# An antibody interface on an acidic face of an EVE domain

The target was an EVE domain-containing protein from Chlorobiales, whose sequence here may represent a single domain. The binder was an antibody Fv, with its heavy and light chains each numbered sequentially.

Target: MNFFLLKTEPDDYNIDALARDGETLWDGVENALALKHLRAVKKGDKCFIYHTGKEKRIVGLAEAVADASNEKDATCQLKFLEKFATPLSLAEMKNIDVFQAFELLRLPRLSVMPVPAAIVQEILKRVR

Starting design: VH: EVKLVESGGGLVKPGGSLKLSCAASGFPIGLLPTSWVRQTPEKRLEWVATIMPKDGEVYSLDSVKGRFTFFRDNARNTLYLQMSSLRSEDTAMYFCSRRIVDGKKQYWGQGTLVTVSS VL: DVLMTQTPLSLPVGLGDQASISCRSSQSLVTSNGTTYLEWYLQKPGQSPKLLIYKVSNRASGVPDRFSGSGSGTDFTLKISRVEAEDLGVYYCFQYTHDIQTFGGGTKLEIK

In silico complex, binder last:
Amino acid sequence: MNFFLLKTEPDDYNIDALARDGETLWDGVENALALKHLRAVKKGDKCFIYHTGKEKRIVGLAEAVADASNEKDATCQLKFLEKFATPLSLAEMKNIDVFQAFELLRLPRLSVMPVPAAIVQEILKRVR
Amino acid sequence: EVKLVESGGGLVKPGGSLKLSCAASGFPIGLLPTSWVRQTPEKRLEWVATIMPKDGEVYSLDSVKGRFTFFRDNARNTLYLQMSSLRSEDTAMYFCSRRIVDGKKQYWGQGTLVTVSS
Amino acid sequence: DVLMTQTPLSLPVGLGDQASISCRSSQSLVTSNGTTYLEWYLQKPGQSPKLLIYKVSNRASGVPDRFSGSGSGTDFTLKISRVEAEDLGVYYCFQYTHDIQTFGGGTKLEIK
């Protein structure tokens, strides 16, 4: 089981909308590296939901209910798991050593990325 | 490949009924909002309804409330529009469409023609 | 309902010319969070409408950079810097900021 992070504009689709809907199809990924990461998502993998724009924070968790598609326009079916009581902001992460290698900080335009186990543990410690 | 195909259009008298279908392939129809849009003979475009995921909550024009019923069959991956009490102003090409979440791309069907005429 | 008024209704142009189409809404299209859900579409004869511009000024996937959108609040403009034959058709603006979503009446771009 692996963890990923997925970015969304909260005005377009936010964690509350995902909680209301229960499931969604994560689509619209265009960047070649982001598509590579999305295609690597397998059934049961976890996905952190990150709100972009003014918020810039990790706000919740979803689970892949099937393997991501291998099509040119890759998609992933996700179900809602959790809205975090204490979202973790980008500003906070920038001041914490374990996050300095995190692709979220290093590649600001990347919208889909794997989350290494050490970073997963640090995120979960802070958002719960 | 994402694809939407409308069917069920035809000629019907005022006051009549007709059931339109929007068959989806390449994605599960129940996971994203899907819309009906119609185009009149005068080439005006009119949004008719959006059907939300999960519980199928519908947002629609007031002029069709009580006359049009929208429902989804996830097993057939198909959205339906049941029309009743049809009026001449309902004459249009009916499209179904879907927007991707960030809005930069959309998928439209080819449309199905509904003609309401004596 | 939000009225979307397009001008002109018909726009004859020469190939290579610039074209400009106006869309005005009867109400602000800005959400409480600052987003403006204003789109532009092109419909060619016998085809479904095709998205050109989303959120006022962003080109949709695959749309050439000769198309640009601008505006704010209630006044919006689509510009085509160098009209090509493939650009001919009817252009529509559309808003879905409000619960009842509405199109403009259309602008036919045609050869002079």
């Amino acid at each position: 089981m692996n963890f990923f992070l997925l970015k969304t504009e909260p005005d377009d689709y936010n964690i509350d909308a995902l909680a209301r809907d229960g499931e969604t199809l994560w689509d619209g990924v265009e960047n070649a590296l982001a598509l590579k990461h999305l295609r690597a998502v397998k059934k049961g993998d976890k996905c952190f939901i990150y709100h972009t724009g003014k918020e810039k924070r990790i706000v919740g968790l979803a689970e892949a209910v099937a393997d991501a598609s291998n099509e040119k326009d890759a998609t992933c079916q996700l179900k809602f798991l959790e809205k975090f009581a204490t979202p973790l902001s980008l500003a906070e992460m920038k001041n914490i050593d374990v996050f300095q290698a995190f692709e979220l900080l290093r590649l600001p335009r990347l919208s889909v990325m794997p989350v290494p186990a050490a970073i997963v543990q640090e995120i979960l410690k802070r958002v719960r | 490949e994402v694809k939407l195909v409308e069917s069920g259009g035809g000629l019907v008298k005022p006051g009549g009924s007709l059931k339109l279908s929007c068959a989806a392939s390449g994605f599960p129809i129940g996971l994203l909002p899907t819309s009906w849009v119609r185009q009149t003979p005068e080439k005006r475009l009119e949004w008719v309804a959006t059907i939300m995921p999960k519980d199928g909550e519908v947002y629609s024009l007031d002029s069709v409330k009580g006359r049009f019923t929208f429902f989804r069959d996830n097993a057939r991956n198909t959205l339906y529009l049941q029309m009743s009490s049809l009026r001449s102003e309902d004459t249009a090409m009916y499209f179904c469409s879907r927007r991707i979440v960030d809005g930069k791309k959309q998928y439209w069907g080819q449309g199905t023609l509904v003609t309401v005429s004596s | 309902d939000v009225l979307m008024t397009q001008t002109p209704l018909s726009l004859p142009v020469g190939l290579g010319d610039q074209a400009s189409i106006s869309c005005r809404s009867s109400q602000s299209l800005v959400t409480s969070n600052g987003t403006t859900y204003l789109e532009w579409y092109l419909q060619k004869p016998g085809q479904s409408p095709k998205l050109l511009i989303y959120k006022v000024s962003n080109r949709a996937s695959g749309v050439p950079d000769r198309f640009s959108g601008s505006g704010s609040g209630t006044d919006f403009t689509l510009k085509i810097s160098r009209v090509e034959a493939e650009d001919l058709g009817v252009y529509y603006c559309f808003q879905y900021t409000h619960d009842i979503q509405t199109f403009g009446g259309g602008t036919k771009l045609e050869i002079k």

The site was strongly acidic. It comprised helical Arg20 and Asp21, strand residues Glu23 to Trp26 and Gln77, and loops bearing Glu9, Asp11 to Tyr13, Asp27 to Glu30, Glu71 and Asp73. All structures and outcomes below were computed, and none was measured in a laboratory. Each trial was built on, and compared with, the best design up to that point, called the working design.

## The heavy CDR3 loop and its surroundings

The first trial, heavy I100T, raised predicted affinity. Isoleucine had rested against target Asp27, and threonine met both Asp27 and Gly28. A smaller, polar side chain plausibly suited this charged loop, although salt bridges also shifted elsewhere. The mutation was retained.

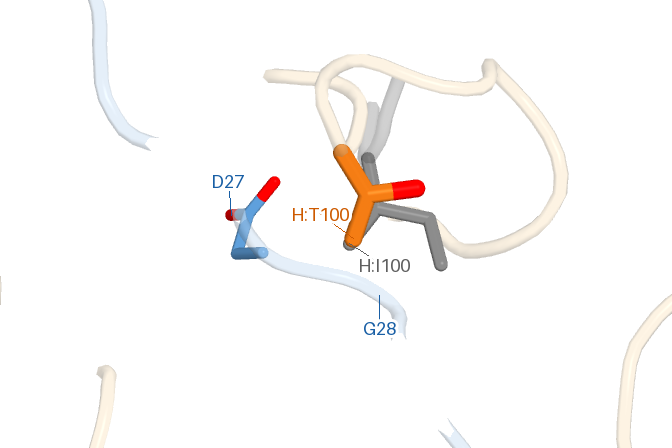
Heavy I100T beside target Asp27 and Gly28, with the old side chain gray, the new one orange and target residues blue. Only one of the repeated predictions is pictured each time, with dashes for its possible hydrogen bonds; only those that persist from model to model count as bonds in the text.

Heavy V101L, heavy G103L and light N33S together were computed to be positive for binding. Leu101 kept valine's contact with target Tyr13 and its backbone hydrogen bond to Asp27, and also reached Trp26. Leu103 lay against target Asp12, where glycine had made no lasting contact, while neither residue at light 33 engaged the target steadily. Greater burial by the leucines was a likely but untested cause. All three mutations were carried forward.

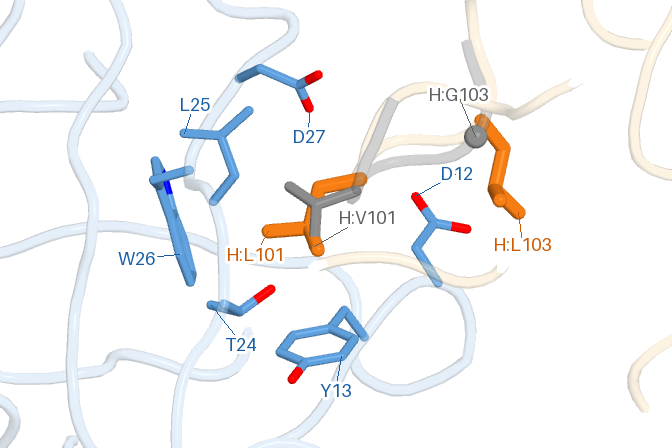
Heavy V101L and G103L with target Asp12, Tyr13 and Thr24 to Asp27.

## Heavy-chain contacts along the strand and adjoining helix

With heavy L31Y, affinity was expected to fall. Like leucine, tyrosine covered target Glu23, Thr24, Leu25 and Gln77, and it added a hydrogen bond to Glu23. However, heavy Lys54 lost its bond to the backbone of target Arg20, suggesting a less favorable seating. Leucine stayed.

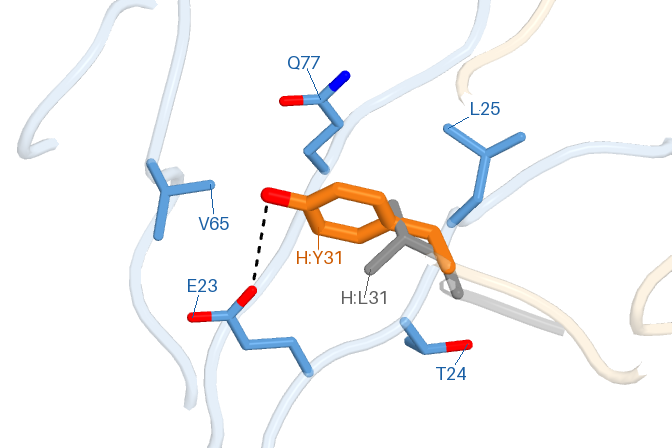
Heavy L31Y with target Glu23, Thr24, Leu25, Val65 and Gln77.

Introduced together, heavy M52D and T100Y produced a large loss in predicted binding. Met52 had only grazed target Arg20, whereas aspartate brought a negative charge close to target Asp21. Tyr100 contacted the same target residues as threonine. Repulsion was a reasonable explanation, though the added bulk could also have contributed. Neither mutation was kept.

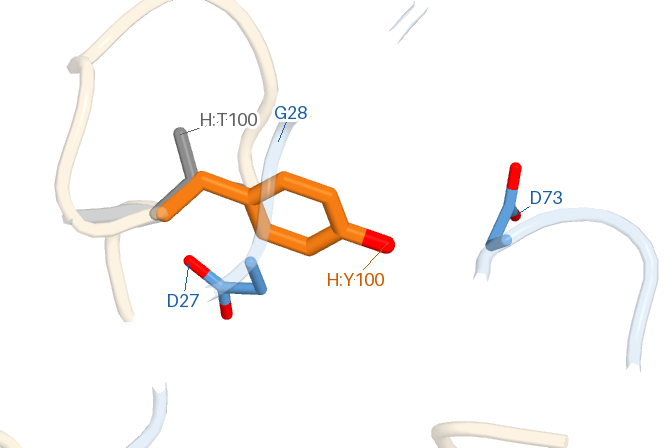
Heavy T100Y with target Asp27, Gly28 and Asp73.

In the model, heavy G30R with D102N looked like an upgrade. Arg30 formed a salt bridge with target Glu23, which glycine had not engaged. Asn102 preserved aspartate's contact with target Gly28 and added a hydrogen bond to its backbone. Both mutations made the binder more positive, which probably suited the acidic surface, but their contributions were not separated. Both entered the working design.

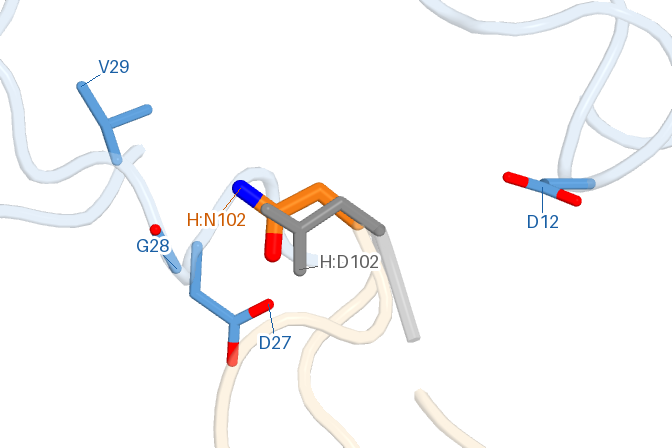
Heavy D102N with target Asp12, Asp27, Gly28 and Val29.

The predicted outcome for heavy L31F was a wash. Phenylalanine occupied the same patch of target Glu23 to Leu25 and Gln77 as leucine, which was retained. An aromatic ring thus appeared acceptable, hinting that tyrosine's hydroxyl had been the earlier difficulty.

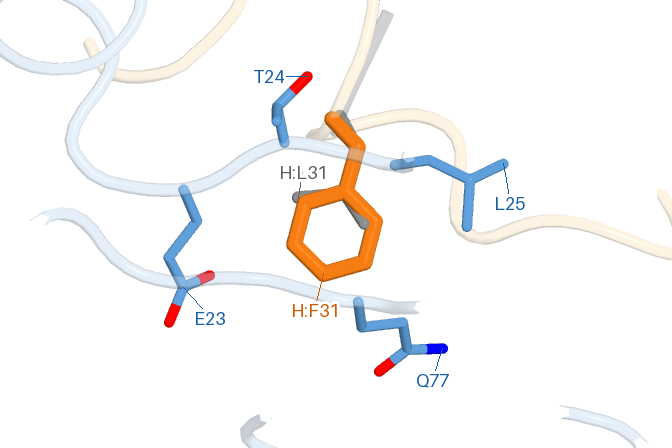
Heavy L31F with target Glu23, Thr24, Leu25 and Gln77.

## Light CDR1 and the aspartate pair

Heavy L103M with light S33R left predicted affinity essentially unchanged. Methionine took over leucine's contact with target Asp12. Light Ser33, which by then hydrogen-bonded to target Asp11, gave way to an arginine that formed a salt bridge there. The new charge pair brought no evident advantage, and neither mutation was adopted.

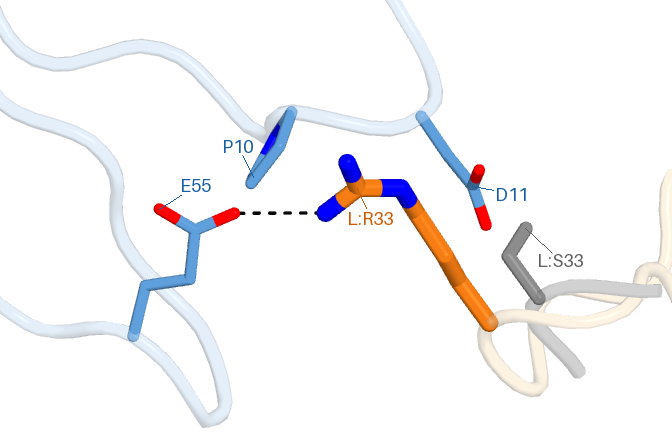
Light S33R with target Pro10, Asp11 and Glu55.

Light Y37F was computed to be flat for binding. Tyrosine had hydrogen-bonded to target Asp12 and the backbone of Asp11, while phenylalanine merely brushed them. Those bonds seemed to contribute little, perhaps because water could replace them. Tyrosine remained.

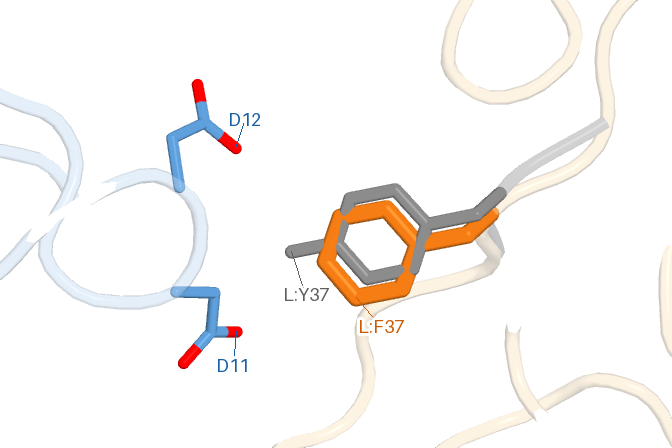
Light Y37F beside target Asp11 and Asp12.

With light S33E, affinity was expected to hold steady. Serine's hydrogen bond to target Asp11 disappeared, and glutamate found no stable partner. This position apparently tolerated either charge, possibly because it could face solvent. Serine was kept.

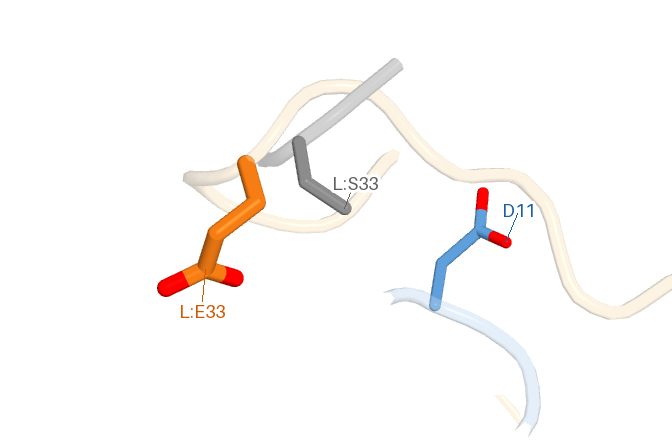
Light S33E near target Asp11.

Combining heavy K105T with light S33N produced no net change in modelled binding. Lysine's salt bridge to target Asp73 gave way to a glancing contact between threonine and target Glu30. Asn33 lay against target Asp11 without serine's hydrogen bond. Neither lost interaction appeared essential, and the working design was unchanged.

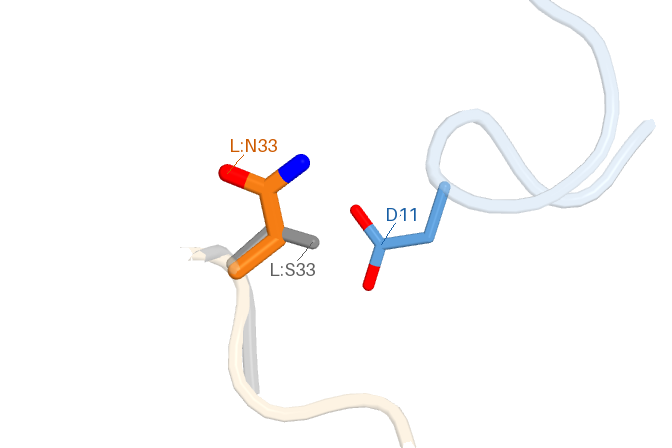
Light S33N near target Asp11.

Heavy P53F with light Y37G looked like a downgrade in the predictions. Phenylalanine, like proline, scarcely reached target Asp21. Gly37 lost tyrosine's contacts, and light Ser33 and Thr35 lost their hydrogen bonds to target Asp11. The missing ring may have supported the light loop, although replacing proline could also have mattered. Both mutations were discarded.

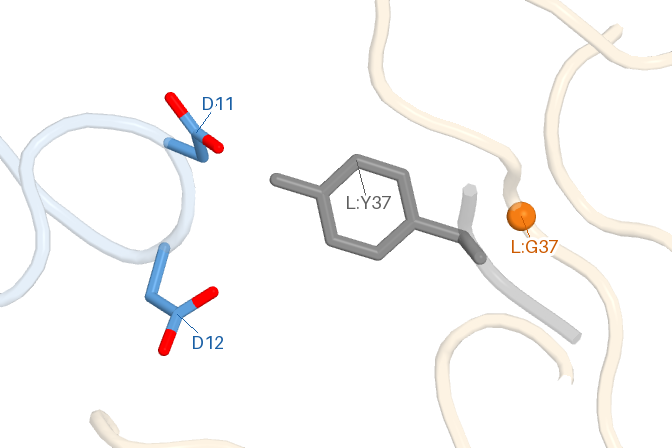
Light Y37G with target Asp11 and Asp12.

## Contacts around the target's Leu25 to Val29 segment

For heavy T100S, heavy N102L and light Y37R, the computed outcome was a loss. Ser100 kept threonine's contact with target Asp27 but not Gly28. Leu102 gave up asparagine's hydrogen bond to Gly28, gaining a backbone bond to Asp27 and contact with Val29. Arg37 lost tyrosine's bonds and formed no salt bridge, so a positive charge near acids did not guarantee pairing. No single cause could be assigned, and the set was dropped.

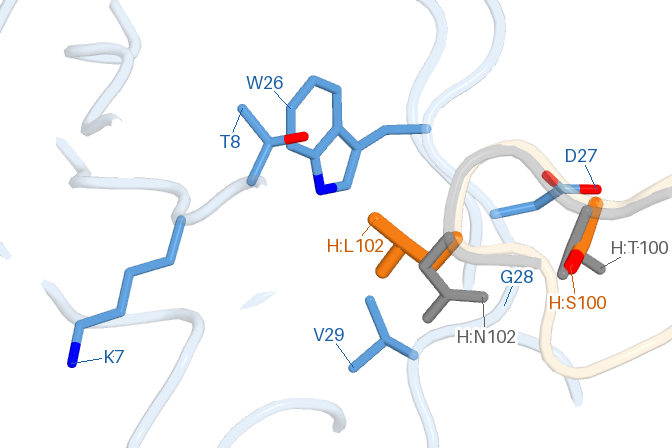
Heavy N102L and T100S with target Lys7, Thr8 and Trp26 to Val29.

Heavy L32Y, heavy K105N and light Y37E sharply lowered predicted affinity. Tyr32 extended leucine's contact with target Leu25, hydrogen-bonding to its backbone and to Asp27. However, Asn105 lost the bridge to target Asp73, Glu37 made no steady contact, and neighboring light residues released target Asp11. Placing an acid near the aspartate pair while removing a lysine probably worsened the charge match. None of the three was retained.

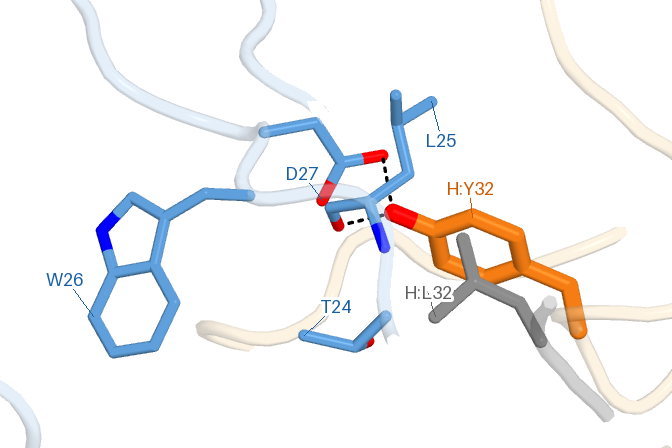
Heavy L32Y with target Thr24 to Asp27.

Heavy T100S alone was computed to be neutral for binding. Serine only skimmed target Asp27 and Gly28, where threonine had sat closely. This suggested that a small polar residue sufficed, and that the earlier loss involving this mutation arose from its companions. Threonine stayed.

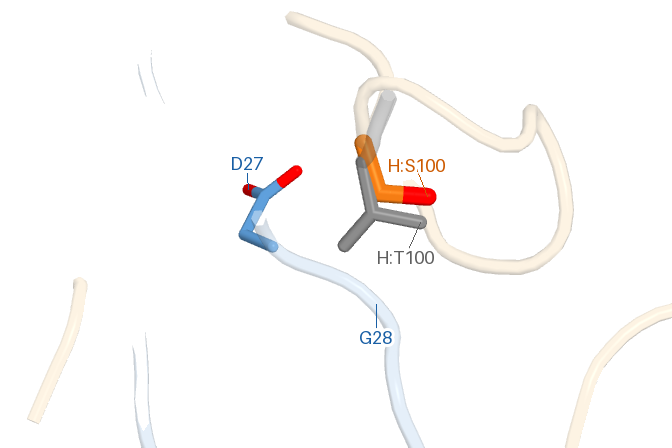
Heavy T100S beside target Asp27 and Gly28.

With heavy L31N and L32F, affinity was expected to decline. Asn31 hydrogen-bonded to target Gln77 and the Glu23 backbone, but of leucine's broad packing only the contact with Thr24 survived. Phe32 kept leucine's contact with target Leu25 and added Asp27. The polar bonds may have repaid the lost hydrophobic cover poorly, though Phe32 could have shared responsibility. The pair was set aside.

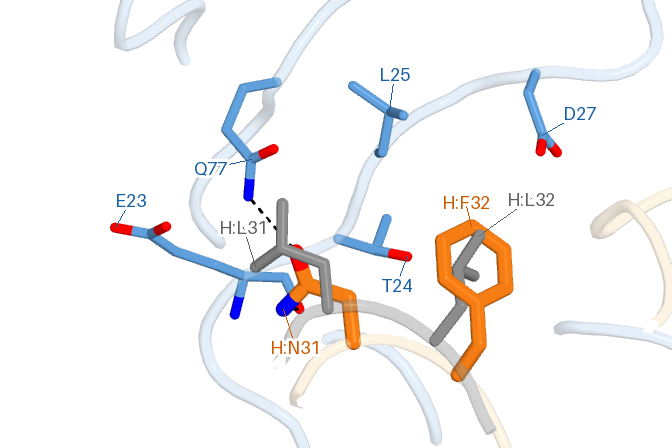
Heavy L31N and L32F with target Glu23 to Leu25, Asp27 and Gln77.

Heavy L31Y, heavy L101Y and light Y37F produced a loss in predicted binding and were not kept. Tyr31 covered leucine's patch and hydrogen-bonded to target Gln77, while Phe37 again shed tyrosine's bonds. Tyr101 reached beyond leucine to target Thr8 and bonded to Trp26 and the Lys7 backbone. Because L31Y had been unfavorable alone, these extra contacts could not be judged independently.

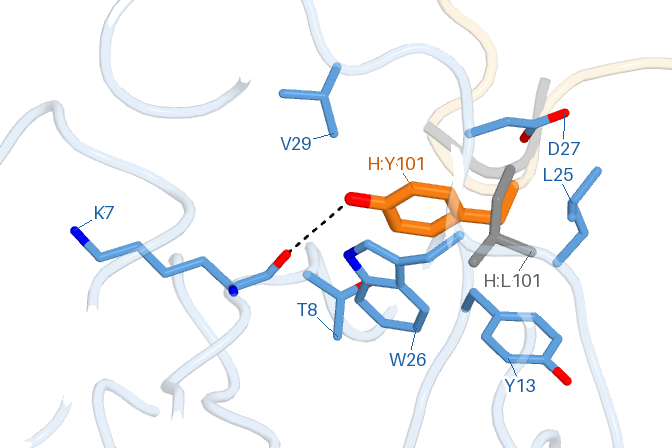
Heavy L101Y with target Lys7, Thr8, Tyr13, Leu25 to Asp27 and Val29.

## The preferences of the site

The best design emerged from the fifth trial and carried heavy G30R, I100T, V101L, D102N and G103L, together with light N33S. Its interface was modelled with confidence, and it was predicted to bind far better than the starting design.

Final design: VH: EVKLVESGGGLVKPGGSLKLSCAASGFPIRLLPTSWVRQTPEKRLEWVATIMPKDGEVYSLDSVKGRFTFFRDNARNTLYLQMSSLRSEDTAMYFCSRRTLNLKKQYWGQGTLVTVSS VL: DVLMTQTPLSLPVGLGDQASISCRSSQSLVTSSGTTYLEWYLQKPGQSPKLLIYKVSNRASGVPDRFSGSGSGTDFTLKISRVEAEDLGVYYCFQYTHDIQTFGGGTKLEIK

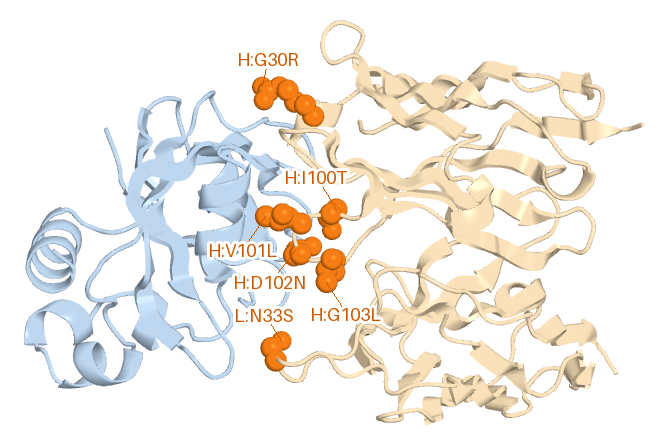
The final complex, with the target pale blue, the binder pale orange and side chains differing from the start shown as orange spheres.

The predictions favored hydrophobic contacts surrounded by polar and positive groups. Heavy 31 suited leucine or phenylalanine over the target strand, beside Leu32 on target Leu25. In heavy CDR3, the favored combination placed threonine or serine at 100, leucine at 101 against target Tyr13 and Trp26, asparagine at 102 by Gly28, and leucine or methionine at 103 against Asp12. Heavy Arg30, heavy Arg98 and light Lys55 paired with target Glu23, Asp27 and Asp12, respectively, although none was tested alone. Light 37 appeared to prefer an aromatic ring, while light 33 and heavy 105 were more permissive.

The predictions argued against tyrosine at heavy 31 and, less directly, against acids at heavy 52 or light 37, loss of the ring at light 37, and aromatic residues at heavy 32 or 100, all of which were tried only in combinations. Additional hydrogen bonds were not in themselves a reliable route to better predicted binding.